# Interface mutations in a nanobody designed against a YqcC-like protein

The target is a YqcC-like domain-containing protein from Pseudomonadaceae.

Target sequence: MSGSAALAAALQDLEGELRRWGLWSLESPSAEQLASQLPFCADTLAFEQWLQWVFIPQVEQLLATGAPLPGPCALRPMGEQAFVHLGRRQVDLLAVLARIDRHASTLVD

Starting nanobody, numbered sequentially along the chain: QWQLVESGGGLVQAGGSLRLSCTASGFFLSYYIVGWYRQTAGNEREWVALILVTGTTKYADSVKGRFTISRDNAKNTVYLQMNSLKPEDTAVYYCTAKLLLGGVGSIEYWGQGTPVTVSS

Computed backbone of the complex, before any changes:
Amino acid sequence: MSGSAALAAALQDLEGELRRWGLWSLESPSAEQLASQLPFCADTLAFEQWLQWVFIPQVEQLLATGAPLPGPCALRPMGEQAFVHLGRRQVDLLAVLARIDRHASTLVD
Amino acid sequence: QWQLVESGGGLVQAGGSLRLSCTASGFFLSYYIVGWYRQTAGNEREWVALILVTGTTKYADSVKGRFTISRDNAKNTVYLQMNSLKPEDTAVYYCTAKLLLGGVGSIEYWGQGTPVTVSS
């Protein structure tokens, strides 16, 4: 499986895990939230909101056009802090984030 | 070399329409969150409209129902259709493109701006 195909599969699994734990929302963020100057929009978005509305769609389009990623992903460390409230339930979610980090590293320009 | 270039501004009478264009070169807009901002003299920049990669659009209350943002990925261009223009819409309009991929992957481009003047 190519690095691009593996990343696409991991993104699908990420959506699945977010839905599984009730972290997938119907309401998009506001423009003010998306104007954040912090990485991951950390001051305005929950990490799962950023994953759903920003990260997944942007990476899916990058893959569709064959464009490289502009830099490495560091999702596993963010998830360790953001999902601590899930306790042991976070294990599968963190594993998917780690897969994304690994496969994305092969696609960085 | 990458750029965002706005065009379509000008002078128009109240009630009129203009269509602004924002075209990227050197990168694909299809994976960027694209927004329009405007700035009047002596004031801070004001957000106007936003289009997400998913196609979801958002508008400032002051322009809802009058302005429409749209994306044409084949032309690598985002448009702002501005109808029923008012003198208070007078500003320099800026296009932005944001790629928000976490820590080191965040990129934000801004255009040079295109002036719009709405006369009464």

All structures here are computed, and each outcome comes from comparing modelled interfaces rather than from measurement.

1. The mutation L99M, in CDR3 of the starting nanobody, has a negative predicted effect. The original Leu99 rests against Gln58 in a target helix and Pro70 in a target loop, whereas the methionine variant cannot be placed reliably on the target. Both side chains are hydrophobic, so the difference may lie in shape, with compact, branched leucine fitting better than flexible methionine. The starting design remains the current lead, the design on which each variant is built and against which it is judged.

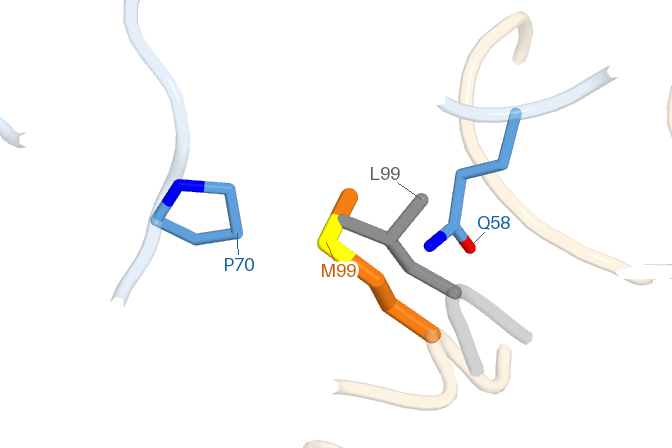
L99M beside target Gln58 and Pro70, with the old side chain in gray, the new one in orange and target residues in blue. In every panel, a dashed line is a polar contact in that particular model; the text goes by what most predictions agree on, which may be fewer bonds.

2. With L101N, also in CDR3, predicted affinity falls. Leu101 lies against the target's Phe55 and Pro70, and the model settles on no clear binding mode once it is replaced. Asparagine is close to leucine in size, but its amide needs hydrogen-bond partners that these nonpolar rings are unlikely to supply.

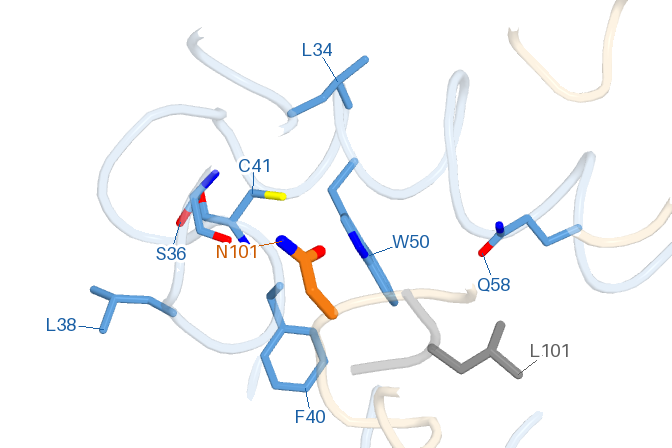
L101N laid onto the earlier design's pose, near target Leu34, Phe40, Trp50 and Gln58.

3. Combining S30T, K58L and K98L is predicted to be strongly deleterious. In the current lead, Lys58 of CDR2 hydrogen-bonds to the side chain and backbone of target Ser28, and Lys98 of CDR3 bonds to the backbone of target Leu34. Ser30 of CDR1 only grazes target Gln61 and Thr65. The variant's placement is uncertain and no single mutation can be blamed, although a leucine side chain cannot replace the hydrogen bonds of either lysine.

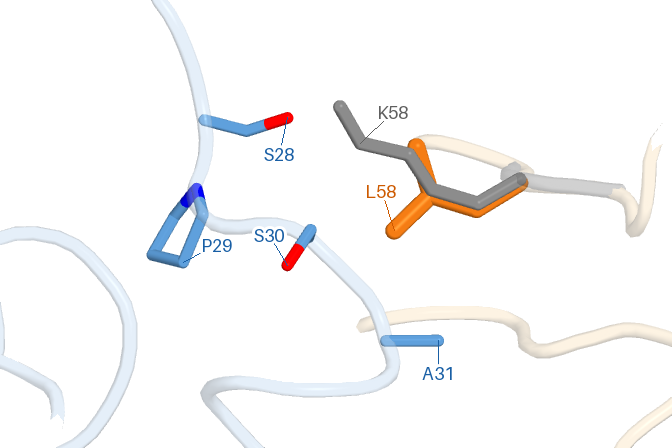
K58L laid onto the earlier design's pose, with target Ser28, Pro29, Ser30 and Ala31.

4. A variant carrying Y31G, V53I and K58L is less likely to bind, by the model. Tyr31 of CDR1 covers target Gln61, Leu62 and Ala67, while Val53 of CDR2 meets target Pro57, Gln58 and Gln61. No dependable complex emerges after the changes. Glycine may loosen CDR1, isoleucine may crowd the target helix, and leucine again removes the polar tip of binder Lys58, but these effects are not separated.

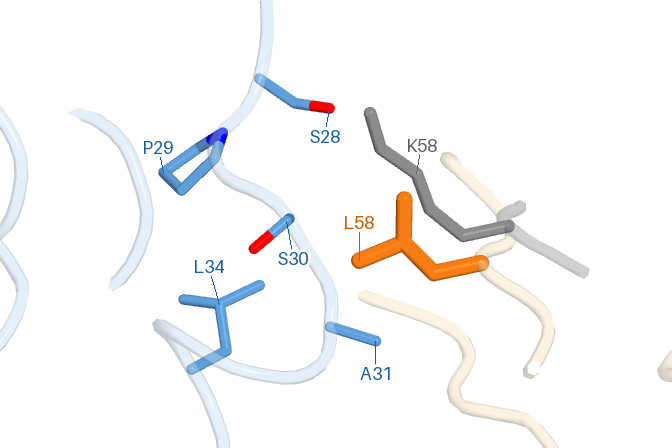
K58L beside target Ser28, Pro29, Ala31 and Leu34.

5. T54R, in CDR2, raises predicted affinity sharply. Threonine only contacts target Pro57; arginine keeps that contact and extends to form salt bridges with target Glu15 and Glu60. Its length and broad, positively charged guanidinium group appear well matched to acidic residues beyond threonine's reach. Binder Tyr31 also gains packing with target Gln58 and Thr65, as does binder Thr56 with target Trp53. This variant becomes the current lead.

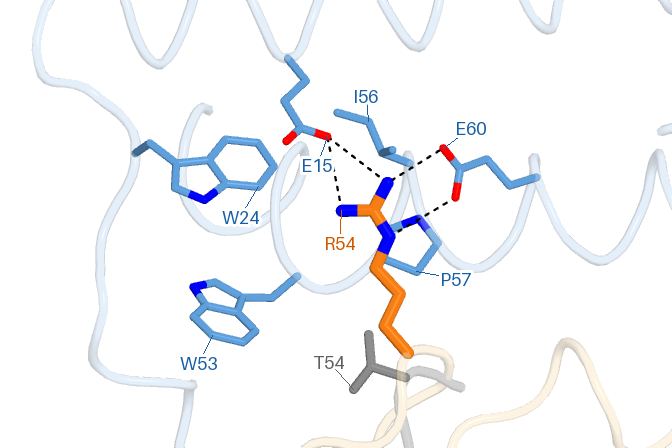
T54R among target Glu15, Trp53, Pro57 and Glu60.

6. Together, R54K, G102V and G103M give a design that is inferior by the score. Lys54 retains the salt bridge to target Glu60 but not the one to Glu15. In CDR3, where the glycines made only marginal contact, Val102 now meets target Phe40 and Trp50, and Met103 meets target Gly71, Pro72 and Cys73. Some packing on target Gln58 and Trp53 is lost elsewhere. Lysine may be an incomplete substitute for arginine, though the CDR3 mutations could also be responsible.

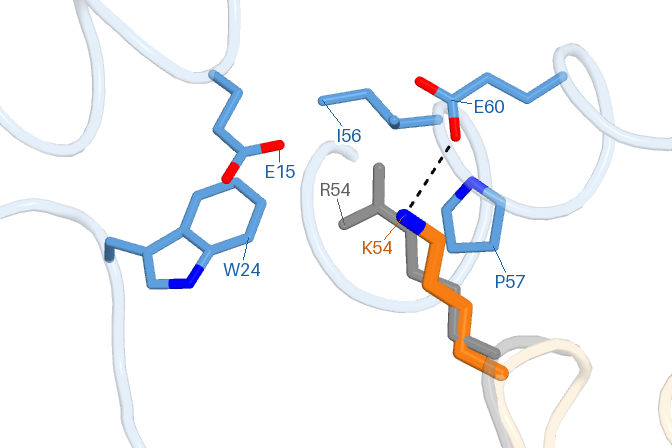
R54K with target Glu15, Trp24, Pro57 and Glu60.

7. The predicted effect of R54N, G102F and E108T is strongly negative. Asparagine is too short and lacks the charge to reproduce the salt bridges to target Glu15 and Glu60. Phenylalanine adds bulk to CDR3, and the replaced Glu108 of that loop only brushed target Gln37. With no trustworthy structure for the variant, the first two mutations are plausible causes but remain unproven here.

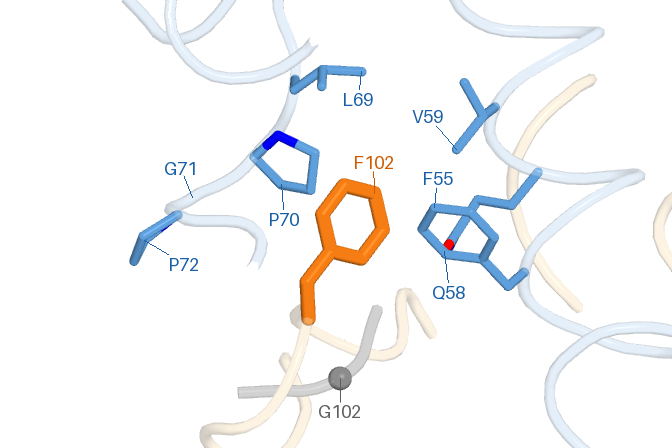
G102F near target Phe55, Val59, Leu69 and Pro70.

8. Introducing S30I, Y31G and L99Q makes binding much less likely, by the model. Tyr31 in the current lead spreads across target Gln58, Gln61, Leu62, Thr65 and Ala67, and binder Leu99 also leans on Gln58. The variant removes the aromatic ring, makes position 99 polar and puts a hydrophobic residue at peripheral position 30. Its binding geometry is unresolved, so weaker packing along this helix is only a possible explanation.

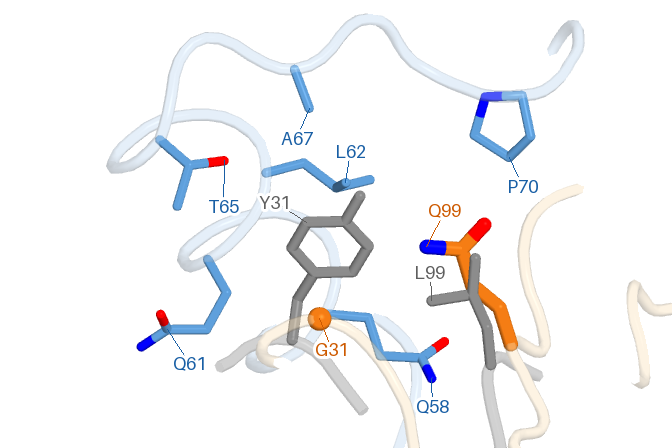
Y31G and L99Q with target Gln58, Gln61, Leu62 and Pro70.

9. G102F alone causes a large fall in predicted affinity. Gly102 sits at the edge of target Pro39, Phe40 and Trp50, whereas phenylalanine occupies a different patch formed by target Phe55, Val59, Leu69, Pro70 and Cys73. Binder Lys98 gains bonds to the backbone of target Ala35 and Ser36 but loses its backbone bond to target Gln58, and CDR1 loses some packing. Accommodating the ring seems to rearrange CDR3, at a cost that the new hydrophobic contacts do not repay.

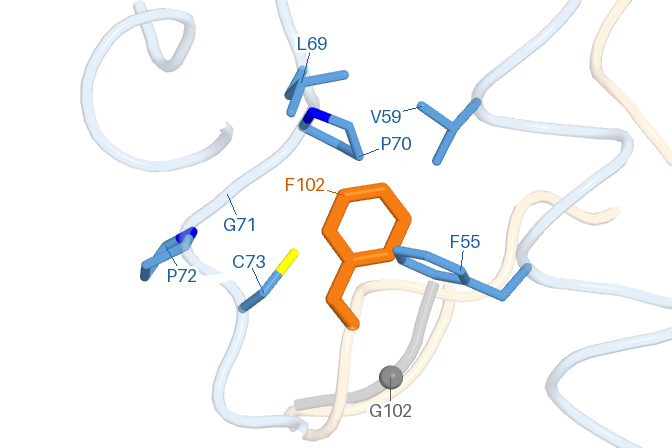
G102F among target Phe55, Val59, Leu69, Pro70 and Cys73.

10. The set Y31T, L52Y and G103M is predicted to be beneficial. In CDR2, Leu52 touched only target Trp53; tyrosine also reaches Ser28, Pro29 and Leu34 and hydrogen-bonds to the Pro29 backbone. Thr31 covers less surface than tyrosine but keeps the backbone bond to target Gln58, and Met103 contacts target Phe40. Binder Ser30 gains a hydrogen bond to target Gln61, while binder Val53 loses some packing. The broader reach of Tyr52 is an attractive explanation, but the gain belongs to all three mutations together, and all pass into the current lead.

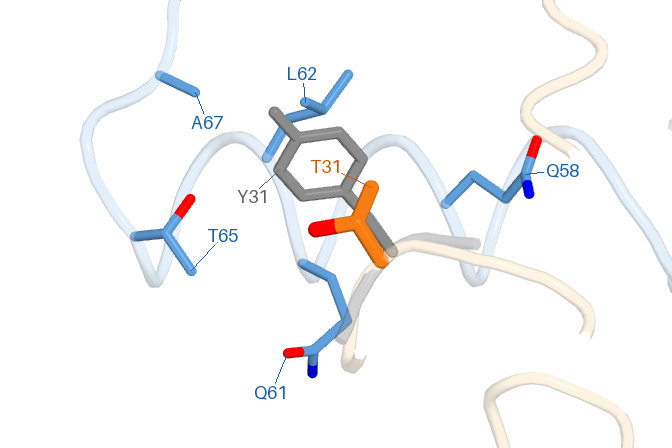
Y31T beside target Gln58, Gln61, Leu62, Thr65 and Ala67.

11. Y52F is predicted to be roughly neutral. Phenylalanine keeps the contacts with target Ser28, Pro29, Leu34 and Trp53 and gives up only the hydrogen bond to the Pro29 backbone. This suggests that the aromatic ring matters more than its hydroxyl, whose bond to the target may simply replace one to water. The current lead keeps tyrosine.

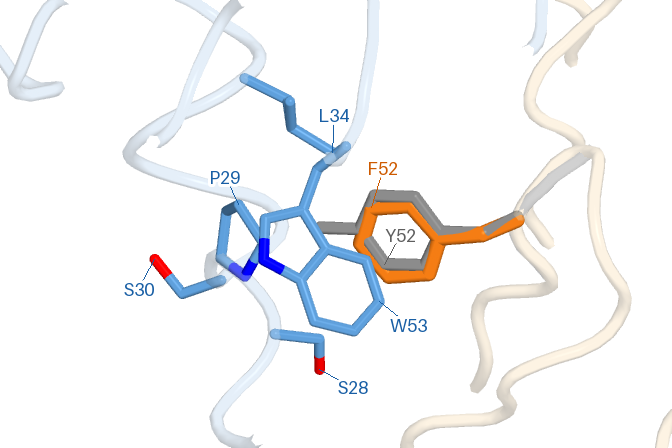
Y52F with target Ser28, Pro29, Leu34 and Trp53.

12. Predicted affinity falls with L100V in CDR3. Leu100 lies against target Leu34 and Val54, and its backbone hydrogen-bonds to target Trp50 and Gln58. Valine packs against Trp50 and Val54 but loses both the Leu34 contact and the Trp50 bond. Binder Gly102 gains a backbone bond with target Phe40, while binder Val104 leaves target Gly71. The shorter, β-branched side chain probably seats the loop less favorably.

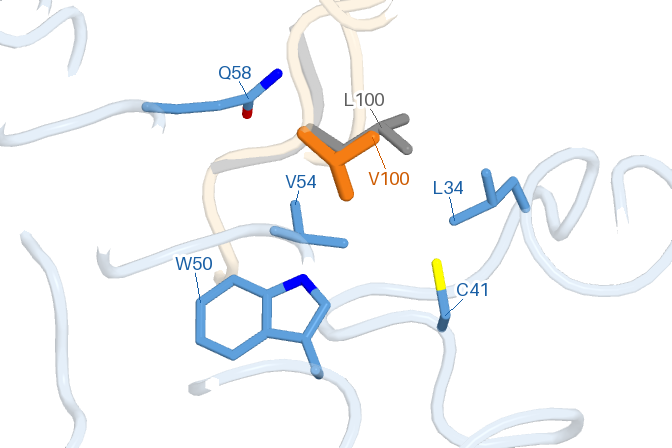
L100V among target Leu34, Trp50, Val54 and Gln58.

13. T31A, in CDR1, is superior by the score. Alanine preserves the backbone hydrogen bond to target Gln58 and the packing on Gln61 and Leu62, and binder Leu99 now also reaches target Leu62. Because the contacts at position 31 are unchanged, they do not explain the gain by themselves; a smaller side chain may let neighboring residues settle closer to the helix. The mutation is carried forward in the current lead.

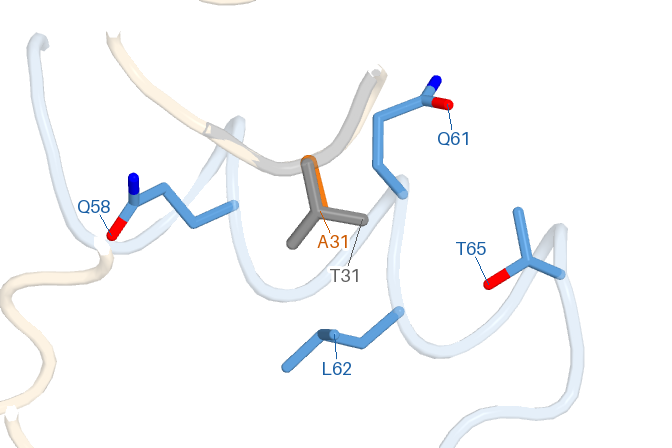
T31A beside target Gln58, Gln61, Leu62 and Thr65.

14. On its own, R54N has a strongly negative predicted effect. The salt bridges to target Glu15 and Glu60 and the packing on Pro57 disappear, and asparagine finds no lasting partner. The nanobody shifts on the target, and its Leu99 loses target Leu62. Alongside the threonine and lysine variants, this supports the inference that a long, positively charged side chain anchors CDR2.

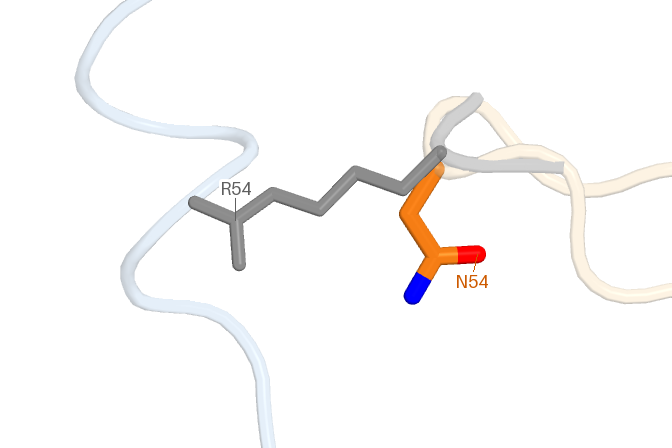
R54N with the old binder laid onto the new pose and no target residue near enough to be drawn.

15. With K58W, the nanobody is far less likely to bind, by the model. Lys58 forms a salt bridge with target Glu27, hydrogen-bonds to target Ser28 and runs alongside target Pro29 and Ser30. Tryptophan offers only packing, against the target's Ser30, Ala31 and Leu34. Nearby, binder Tyr52 loses target Ser28 and trades its bond to the Pro29 backbone for one to the Trp53 backbone. This polar target loop apparently favors a charged hydrogen-bond donor over a large ring.

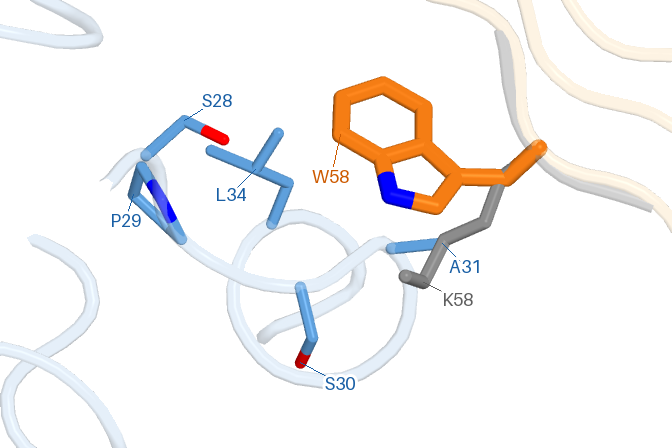
K58W with the old binder laid onto the new pose, near target Ser28, Ser30, Ala31 and Leu34.

16. The combination of S30N, A31T and G105L is far inferior by the score. Asn30 keeps the hydrogen bond to target Gln61, and Thr31 makes the same contacts as alanine. In CDR3, Gly105 skimmed target Pro70, and leucine there gains no stable contact. Binder Leu99 and Leu101 lose target Leu62 and Val59, respectively. Reversing T31A presumably costs something, and replacing a glycine may strain CDR3, but the contacts do not fully explain so large a drop.

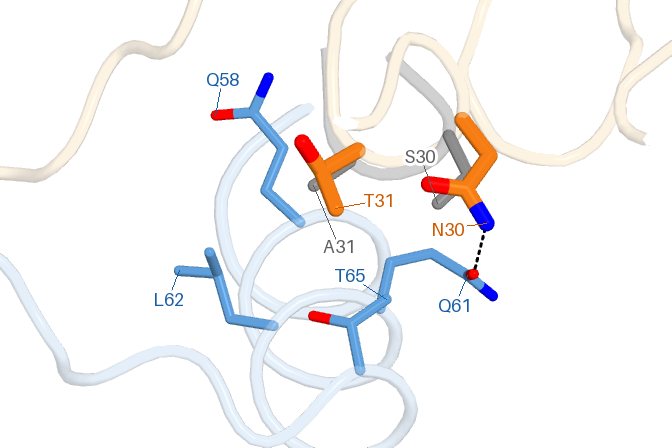
A31T and S30N with target Gln58, Gln61, Leu62 and Thr65.

17. S30I, Y32L and T56V together are predicted to be highly deleterious. Isoleucine cannot make the side-chain hydrogen bond from binder Ser30 to target Gln61. Valine removes the hydroxyl of CDR2 Thr56, which lies against target Trp53. Tyr32 has little contact with target Gln58, although it might support the shape of CDR1. The model gives no reliable arrangement for this variant, leaving the cause open.

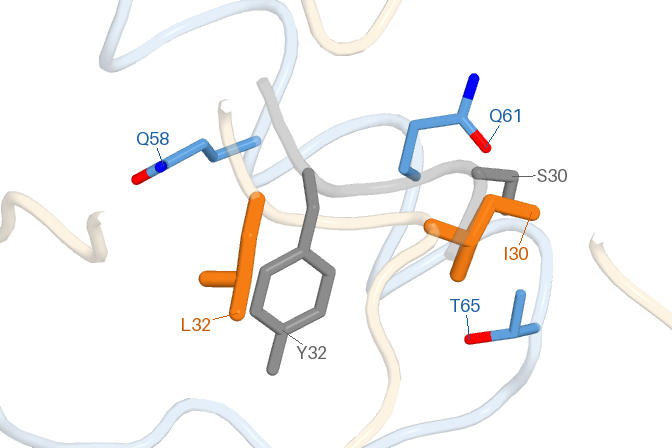
S30I and Y32L near target Gln58, Gln61 and Thr65.

18. With Y52L, L99R and V104A, predicted affinity falls steeply. Leu52 keeps target Leu34 and Trp53 but no longer reaches Ser28 or Pro29. Arg99 retains target Gln58 but loses Leu62, and Ala104 gives up valine's contacts with target Gly71 and Pro72. Binder Ala31 also loses its backbone bond to target Gln58, although binder Leu100 gains packing on target Val54. Contacts thin across all three CDRs, so the penalty may be shared among the mutations.

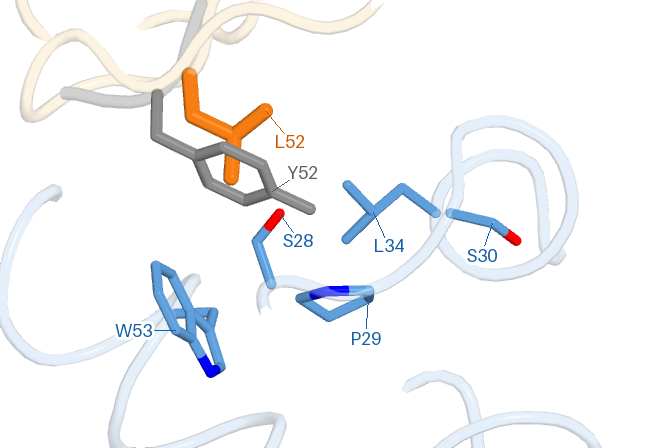
Y52L beside target Ser28, Pro29, Leu34 and Trp53.

The best design overall is variant 13, which carries Y31A, L52Y, T54R and G103M relative to the starting nanobody and has much higher predicted affinity.

Final sequence: QWQLVESGGGLVQAGGSLRLSCTASGFFLSAYIVGWYRQTAGNEREWVALIYVRGTTKYADSVKGRFTISRDNAKNTVYLQMNSLKPEDTAVYYCTAKLLLGMVGSIEYWGQGTPVTVSS

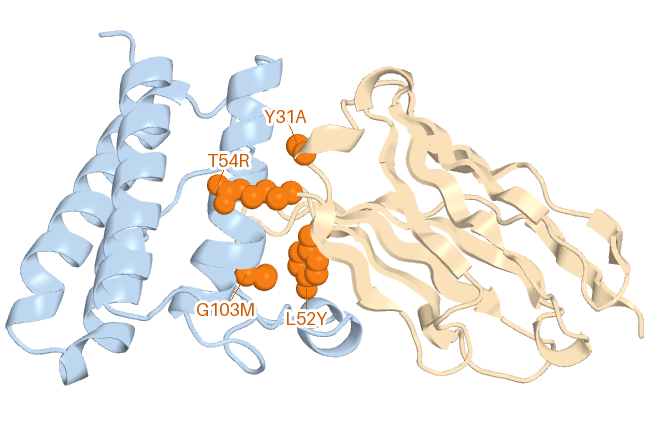
The final complex, with the target in pale blue, the binder in pale orange and the side chains that differ from the start as orange spheres.

The predictions favor a binder whose CDR2 presents positive charge to the target's acidic residues. The clearest preferences are arginine at position 54, bridging target Glu15 and Glu60, and lysine at 58, engaging target Glu27 and Ser28. An aromatic ring at 52 appears to suit the surface around target Pro29, Leu34 and Trp53, with tyrosine and phenylalanine about equal.

Along the target helix bearing Gln58, Gln61 and Leu62, the model prefers alanine to threonine at binder position 31, with the backbone hydrogen bond to Gln58 intact. In CDR3 it favors leucines at 99, 100 and 101, which meet target Leu62, Leu34 and Phe55, respectively, followed by glycine at 102. The binder's Ser30, Met103 and Val104 are compatible with the best design, but none is tested alone.

The predictions argue against uncharged replacements at binder positions 54 and 58, against changing the shape or polarity of the CDR3 leucines, and against a bulky ring at 102. Glycine at 31 appears only in inferior combinations, so the preference for alanine should not be extended to it. Added hydrophobic contact is not favored when it comes at the expense of existing salt bridges and backbone hydrogen bonds.